Client: The target is hemoglobin from Deinococcus.

Target sequence: MLLTLAPHPDWPEAAPPTRAALGQAVGLLLPHDGQPAAALLGQPERWGDLQFLTSALRRGVPVLGWGSGAALLGRALGARVHVGELDWSEAPRGAQVERWKAARPQLWQSGRALAWAGTELPREVRDRFLAALPAWADRWPVLPSKRSAARRSCTPC

Starting minibinder: GERVRAIIFDEDGDELFDIEAPKSELPSDFEVLDYDPSTNTALLRYKVNGRTFYILVEFLRERRRQ

Here is the predicted structure of the unmutated complex.
């Protein structure tokens, strides 16, 4: 079961973050929702989401965060979070930073946590995360694209 | 202004996050469970959306000429 902290139209199959669903979770999504990640002390209504995220991370559930979700993921992993036009996190200690945008991590991985700092999730980052979710791949309808293809193609527009 | 160092725990005592922030961001609707004046540290209980959290907060003194 793929879970999400926030509904997202590109992931209609993702389920809400319930304690019961966590025991069967194969992945957790942290979509960009525009919420700040630096001012969590003043947003106690969000502490339940952070509790759920922390529990998922402790269970080894793969996590994908983008935009504000990437910053929240960084905070849950103990990274410093900075205020900006969009709040952003340094990469957690020991993470592999695979892409930089200026002096800021753009794509990083810490264990089974994958983060994209931009507000729009690139298809190759999405596909990389899904490739790590064998149970999720088994539940999805068969798609015409190959997972091992060197390039994801859409039909010519 | 005045700042705090806060550690938030869930009801099971597991740490959720640790943050330094302005005191004005601290939720105001809490129950004070304990206060240690020697460390200027309070233990607070906060309830939101049917969930209980605990806050260990240190009230930081402003340094002159930081």
């Amino acid at each position: 079961m793929l879970l999400t902290l926030a509904p997202h139209p590109d992931w209609p199959e993702a389920a809400p973050p319930t304690r019961a669903a966590l025991g069967q979770a194969v992945g957790l999504l942290l979509p960009h929702d525009g919420q700040p990640a630096a001012a969590l002390l003043g947003q106690p209504e969000r502490w339940g989401d952070l509790q759920f995220l922390t529990s998922a991370l402790r269970r080894g559930v793969p996590v994908l965060g983008w935009g504000s979700g990437a910053a929240l993921l960084g905070r849950a992993l103990g990274a410093r979070v900075h205020v900006g036009e969009l709040d952003w996190s340094e990469a957690p200690r020991g993470a592999q930073v695979e892409r930089w945008k200026a002096a800021r991590p753009q794509l990083w991985q810490s264990g089974r946590a994958l983060a994209w700092a931009g507000t729009e999730l690139p298809r190759e980052v999405r596909d990389r995360f899904l490739a790590a979710l064998p149970a999720w791949a088994d539940r999805w309808p068969v798609l015409p694209s190959k997972r091992s293809a060197a390039r994801r193609s859409c039909t010519p527009c | 202004g005045e700042r705090v160092r806060a550690i938030i725990f869930d009801e099971d005592g597991d740490e959720l996050f640790d943050i330094e922030a302005p005191k004005s961001e601290l939720p105001s609707d809490f129950e004070v469970l304990d206060y240690d004046p020697s460390t200027n540290t309070a233990l607070l209980r906060y309830k939101v959306n049917g969930r209980t959290f605990y806050i260990l907060v240190e009230f930081l003194r402003e340094r002159r000429r930081q």

Consultant: Every structure and binding effect discussed here is computed, not measured.

Client: Would swapping the starting design for the Leu26→Phe variant improve our hit?

Consultant: No, the prediction is a large setback. Both side chains at this binder loop position rest against target Leu41, but with the ring present, binder Pro27 loses that leucine and binder Phe17 loses target Trp47. The added bulk may unsettle its neighbours, despite new contacts elsewhere.

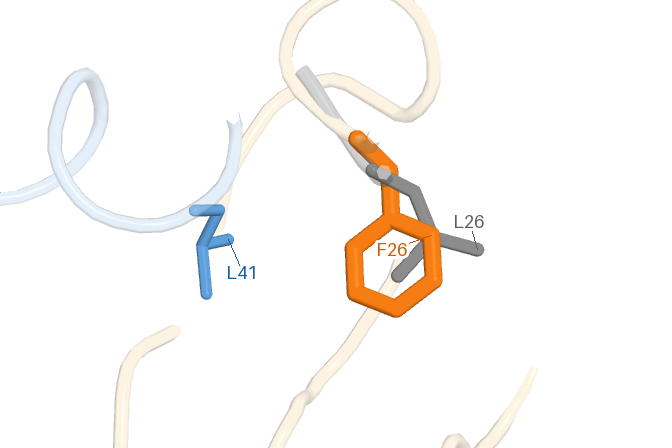
Leu26→Phe beside target Leu41, with the old side chain gray, the new one orange and the target blue. Throughout, dashed lines are the polar contacts of just the one model drawn; the text counts only contacts that most of the models share.

Client: How does a variant with Asp14→Arg and Glu25→Lys compare with the parent sequence?

Consultant: It is predicted to bind more weakly. Binder Asp14, in a loop, forms a salt bridge with target Arg58, and arginine puts like charges together instead. That repulsion plausibly outweighs the backbone hydrogen bond gained between binder Lys25 and target Gly42, though neither edit is tested alone.

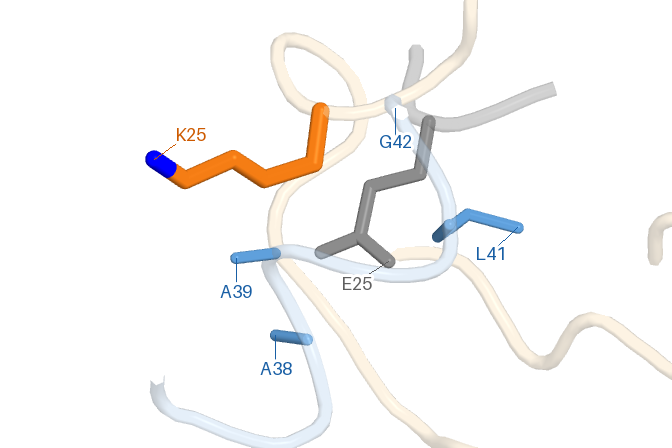
Glu25→Lys with target Ala38, Ala39, Leu41 and Gly42.

Client: Would Asp18→Leu with Phe53→His hurt the binder's grip?

Consultant: Yes, it is expected to weaken binding. Position 18, on the binder's second strand, gives up a faint contact with target Arg75. On the fifth strand, His53 still meets target Trp47, but with a smaller, more polar ring. The binder also shifts, separating its Asp14 from target Arg58.

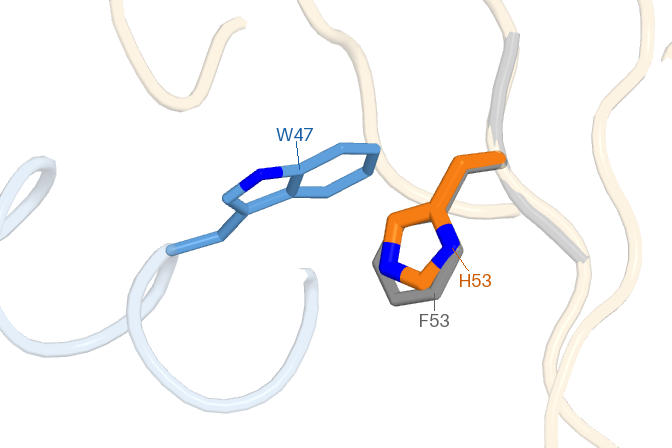
Phe53→His with target Trp47.

Client: Would Ala21→Pro and Glu25→Ala be worth keeping?

Consultant: No, predicted binding declines sharply. In the parent sequence, both residues only graze the target around Leu41. The variant cannot be placed reliably, so contacts offer no explanation. Proline might distort the binder's second strand, since it cannot donate a backbone hydrogen bond.

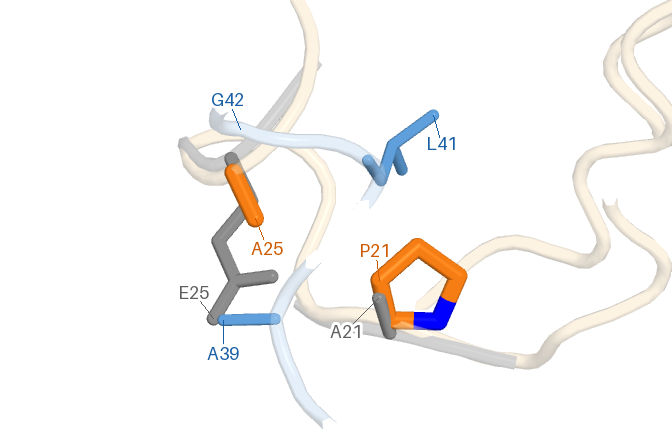
Ala21→Pro and Glu25→Ala laid onto the parent's pose, near target Ala39, Leu41 and Gly42.

Client: Which direction does binding move with Ala21→Met and Val48→Met?

Consultant: Steeply downward, as modelled. Val48, on the binder's fourth strand, originally sits against target Pro44, while binder Ala21 brushes target Leu41. Long, flexible methionines may fit poorly where compact residues sit, but there is no dependable arrangement to confirm that.

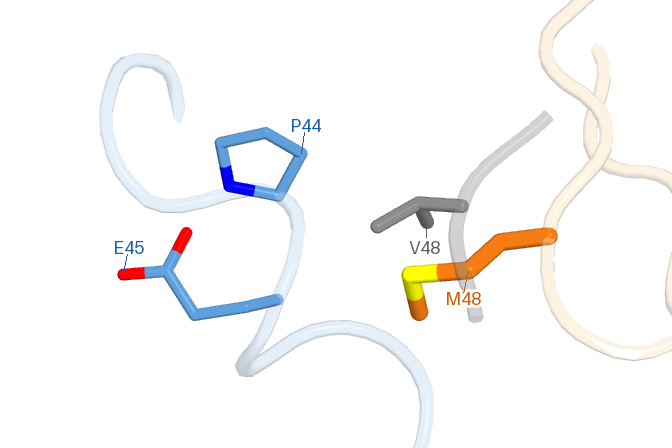
Val48→Met laid onto the parent's pose, near target Pro44 and Glu45.

Client: Would replacing the parent sequence with the Leu16→Pro variant be an improvement?

Consultant: No, it is predicted to be a lateral change, so the parent sequence stays. This second-strand position loses its contact with target Gln51, and the binder shifts. Its Asp14 trades target Arg58 for Arg19 and gains a backbone hydrogen bond to Gln51, perhaps offsetting the losses.

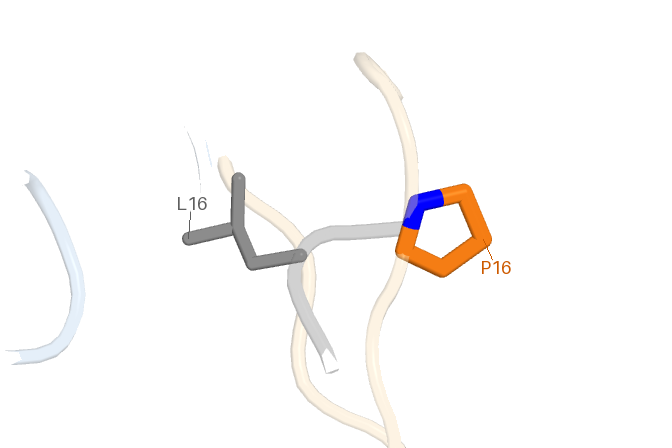
Leu16→Pro, with no target residue close enough to draw.

Client: Describe how the variant with Glu15→Gln and Glu25→Ala binds.

Consultant: More weakly than the parent sequence, by prediction. Binder loop position 15 only skims target Thr54 either way, and binder Ala25 gains a backbone hydrogen bond with target Gly42. Hydrophobic contacts elsewhere are both gained and lost, leaving the decline without a clear explanation.

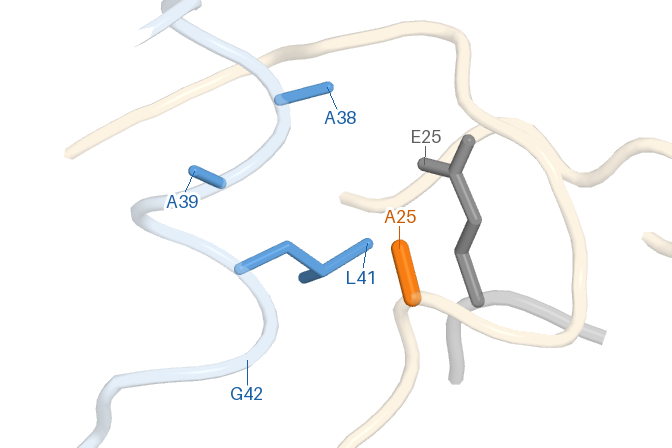
Glu25→Ala with target Ala38, Ala39, Leu41 and Gly42.

Client: Would Phe17→Leu with Leu26→Tyr loosen the binder's hold?

Consultant: Yes, modelled binding weakens. Phe17, on the binder's second strand, reaches a hydrophobic patch formed by target Leu40, Leu41, Trp47 and Leu50, which leucine hardly reaches here. Binder Tyr26 also retains little contact with Leu41. Thinner packing at either position could be responsible.

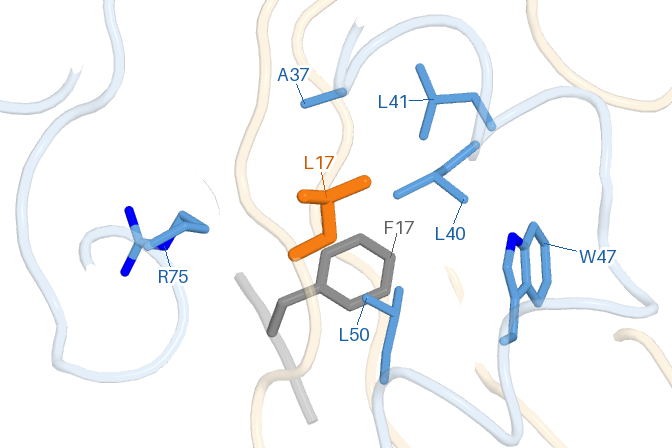
Phe17→Leu with target Leu40, Leu41, Trp47 and Leu50.

Client: If Leu16→Glu and Phe53→Leu were adopted, would they be worth retaining?

Consultant: No, computed binding falls a long way, and no reliable placement emerges. In the parent sequence, Leu16 lies against target Gln51 and Phe53 against target Trp47. Since proline is tolerated at 16, losing that leucine seems an insufficient cause; the new charge or the missing ring may matter more.

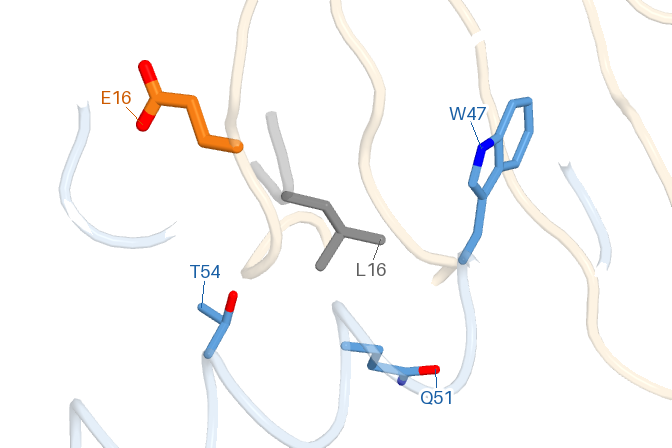
Leu16→Glu laid onto the parent's pose, near target Trp47, Gln51 and Thr54.

Client: Which way does binding go with Phe17→Leu and Pro27→Ala?

Consultant: Upward in the predictions, and this becomes the parent sequence. The binder shifts, with its Leu17 touching target Leu40. In the binder's loop, Pro27 gives up packing against target Leu41 and Trp47, while Ala27 meets target Gly42 and Pro44 and forms a backbone hydrogen bond with Leu41. Alanine supplies the amide hydrogen that proline lacks, which may help. Leu17 also appears in a losing pair, so its partner seems to matter, but neither edit is isolated.

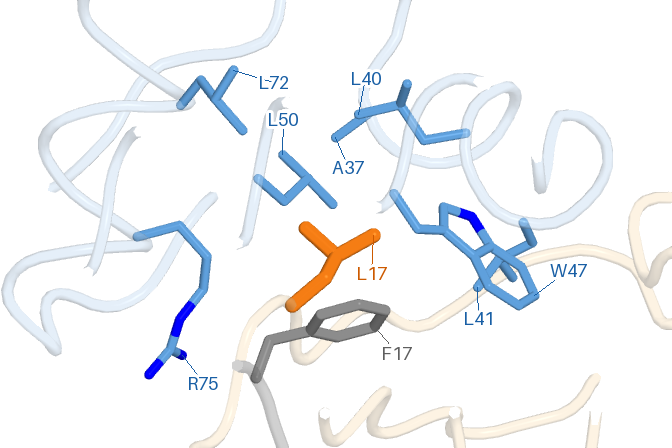
Phe17→Leu amid target Leu40, Leu41, Trp47, Leu50 and Leu72.

Client: Would switching to a variant with Glu15→Trp and Arg51→Tyr improve our hit?

Consultant: No, a major setback is predicted. Binder Glu15 now pairs with target Arg75, and Arg51, on the binder's fifth strand, hydrogen bonds to target Gln51. Bulky aromatics would remove the salt bridge and might disrupt the hydrogen bond, although the variant's position is too uncertain to tell.

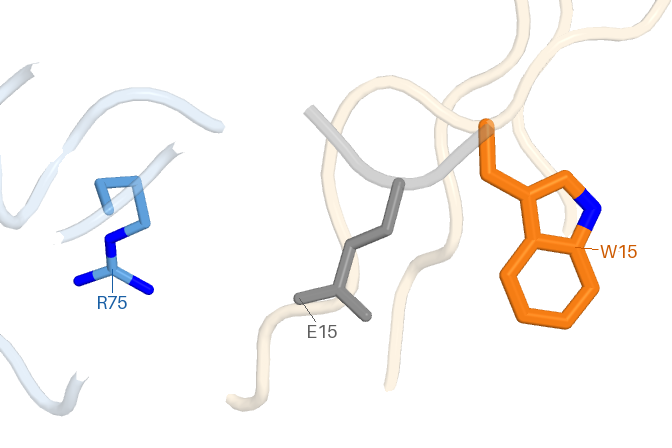
Glu15→Trp with target Arg75.

Client: How does Ile8→Ser with Tyr46→Leu compare with the parent sequence?

Consultant: It is expected to bind less tightly. Ile8, on the binder's first strand, touches target Leu41 and Trp47, whereas small, polar serine keeps only Trp47. On the binder's fourth strand, Leu46 retains tyrosine's contact with Trp47 and adds target Gly42 and Pro44. The whole binder sits differently, making blame hard to assign.

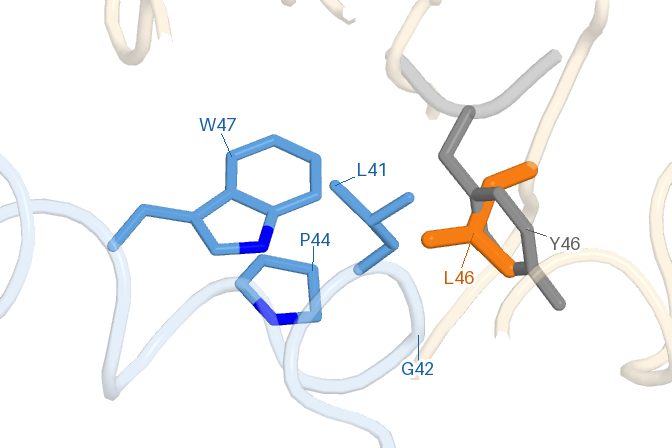
Tyr46→Leu with target Leu41, Gly42, Pro44 and Trp47.

Client: Would Ile8→Leu hurt the grip?

Consultant: No, it improves predicted binding and joins the parent sequence. Binder Leu8 keeps target Trp47 and releases target Leu41, which binder Leu17 picks up. Binder Ala27 also gains Trp47, and binder Phe53 gains target Gln51. This round isolates the edit, and moving the side chain's branch point seemingly lets the surrounding residues settle better.

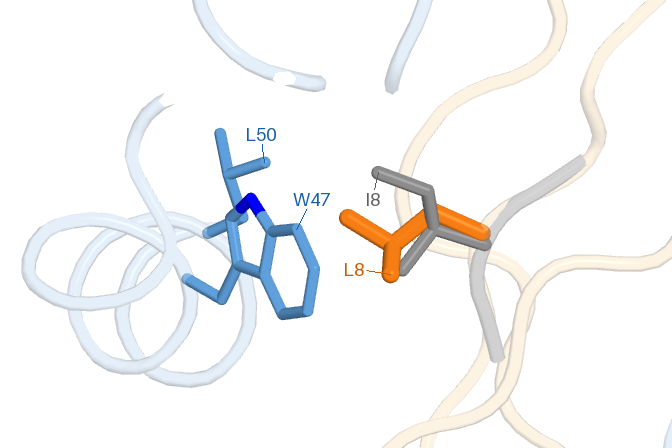
Ile8→Leu with target Trp47 and Leu50.

Client: Are Leu8→Asp and Glu15→Gln worth adopting?

Consultant: No, modelled binding drops greatly, with no trustworthy placement. Judging from the parent sequence, aspartate would bring a charge against the ring of target Trp47, where shedding water is costly. Neutral glutamine would also forfeit the salt bridge to target Arg75.

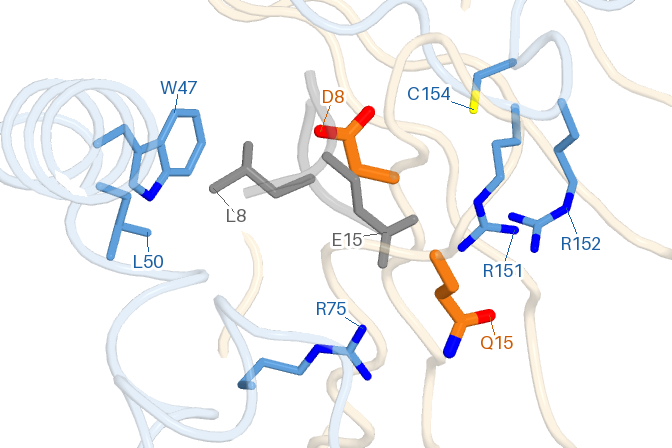
Leu8→Asp and Glu15→Gln laid onto the parent's pose, with target residues including Trp47, Leu50 and Arg75.

Client: Where does binding move with Leu16→Ala and Asp34→Asn?

Consultant: Downward, according to the computation. Binder Ala16 keeps leucine's contacts with target Leu50 and Gln51 and adds a backbone hydrogen bond to target Thr54. However, binder Asp10 loses Gln51, and binder Asp14 and Glu15 change salt bridge partners, possibly for the worse. Position 34, on the binder's third strand, makes no lasting contact either way, though an indirect effect is possible.

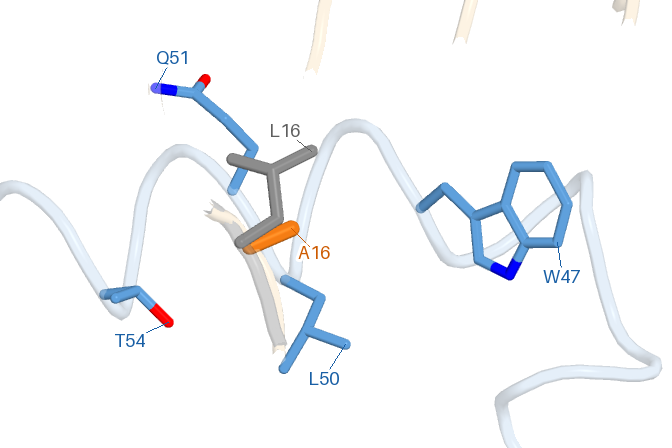
Leu16→Ala with target Trp47, Leu50, Gln51 and Thr54.

Client: Would trading the parent sequence for one with Asp14→Phe and Phe53→Trp improve our hit?

Consultant: Yes, an improvement is predicted, and both edits carry forward. Binder Phe14 replaces the salt bridge to target Arg58 with packing, perhaps because an aromatic face suits arginine's flat, positive tip. Binder Trp53 keeps target Trp47 and Gln51 and extends over Gly48, where the absence of a side chain leaves room. Either edit could supply the gain.

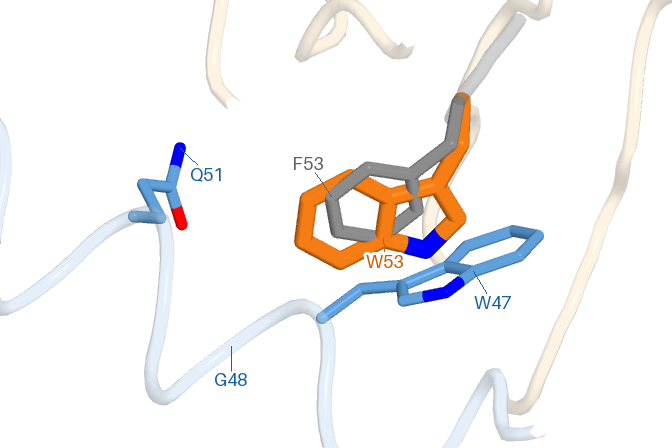
Phe53→Trp with target Trp47, Gly48 and Gln51.

Client: Describe binding with Glu25→Leu and Tyr46→Trp.

Consultant: It is computed to be weaker than with the parent sequence. Binder Leu25 preserves the backbone hydrogen bond to target Gly42 and adds contact with target Ala38. Binder Trp46 leans on target Trp47, as tyrosine does. These contacts do not account for the loss.

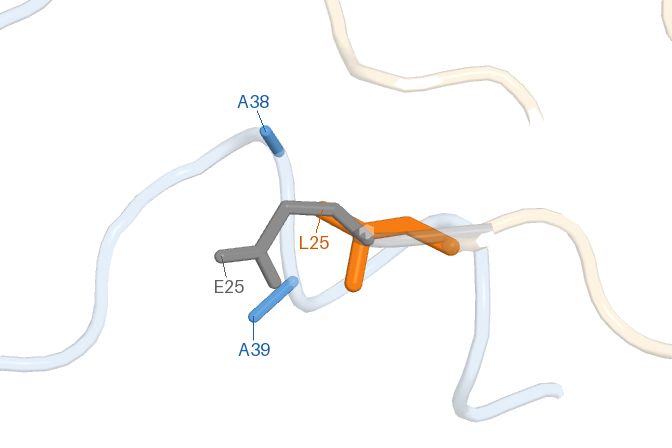
Glu25→Leu with target Ala38 and Ala39.

Client: Would Asp10→Leu with Leu17→Ile harm the binder's hold?

Consultant: Yes, it is predicted to weaken severely. Leucine cannot reproduce the hydrogen bond from binder loop residue Asp10 to target Gln51. Isoleucine may also fit target Leu41 and Leu50 less well than binder Leu17 does. Both ideas are tentative, as the variant has no convincing bound arrangement.

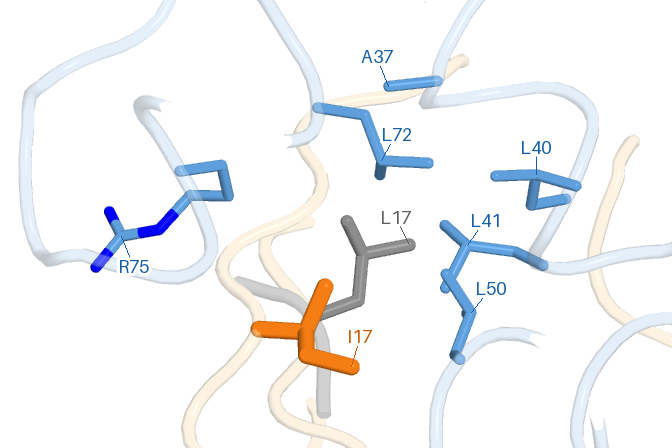
Leu17→Ile laid onto the parent's pose, with target residues including Leu40, Leu41 and Leu50.

Client: Which design comes out best overall?

Consultant: The one carrying Ile8→Leu, Asp14→Phe, Phe17→Leu, Pro27→Ala and Phe53→Trp. It is predicted to bind far better than the start, and its interface is modelled with confidence.

Final sequence: GERVRAILFDEDGFELLDIEAPKSELASDFEVLDYDPSTNTALLRYKVNGRTWYILVEFLRERRRQ

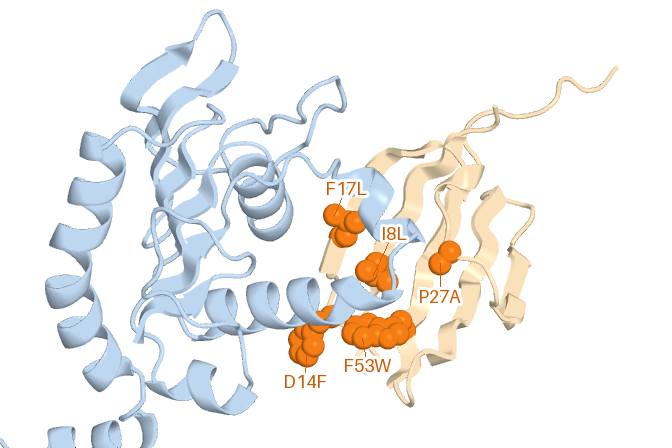
The whole final complex, with the target pale blue, the binder pale orange and the side chains that differ from the start as orange spheres.

Client: What does this target want from a binder?

Consultant: The predictions favor a fitted hydrophobic face over target Leu41, Trp47 and Leu50. Binder Leu8, Tyr46, Trp53 and Ile55 gather around Trp47; binder Ala6, Leu17, Ile19 and Leu26 cover Leu41; and binder Leu16 and Leu17 meet Leu50. Shape matters, with leucine preferred to isoleucine at binder position 8. Paired edits also support leucine at 17, a large aromatic at 53, and a small residue at 27 whose backbone can bond to target Leu41.

Around that face, the favored design offers acidic Glu15 to target Arg75, aromatic Phe14 to target Arg58, and hydrogen bonds from Asp10 and Arg51 to target Gln51.

The predictions argue against an aromatic at binder position 26. Less certainly, because the edits come in pairs, they disfavor polar or charged residues at 8, positive charge at 14, proline or methionine at 21, smaller side chains at 53, and replacing Asp10, Glu15 or Arg51.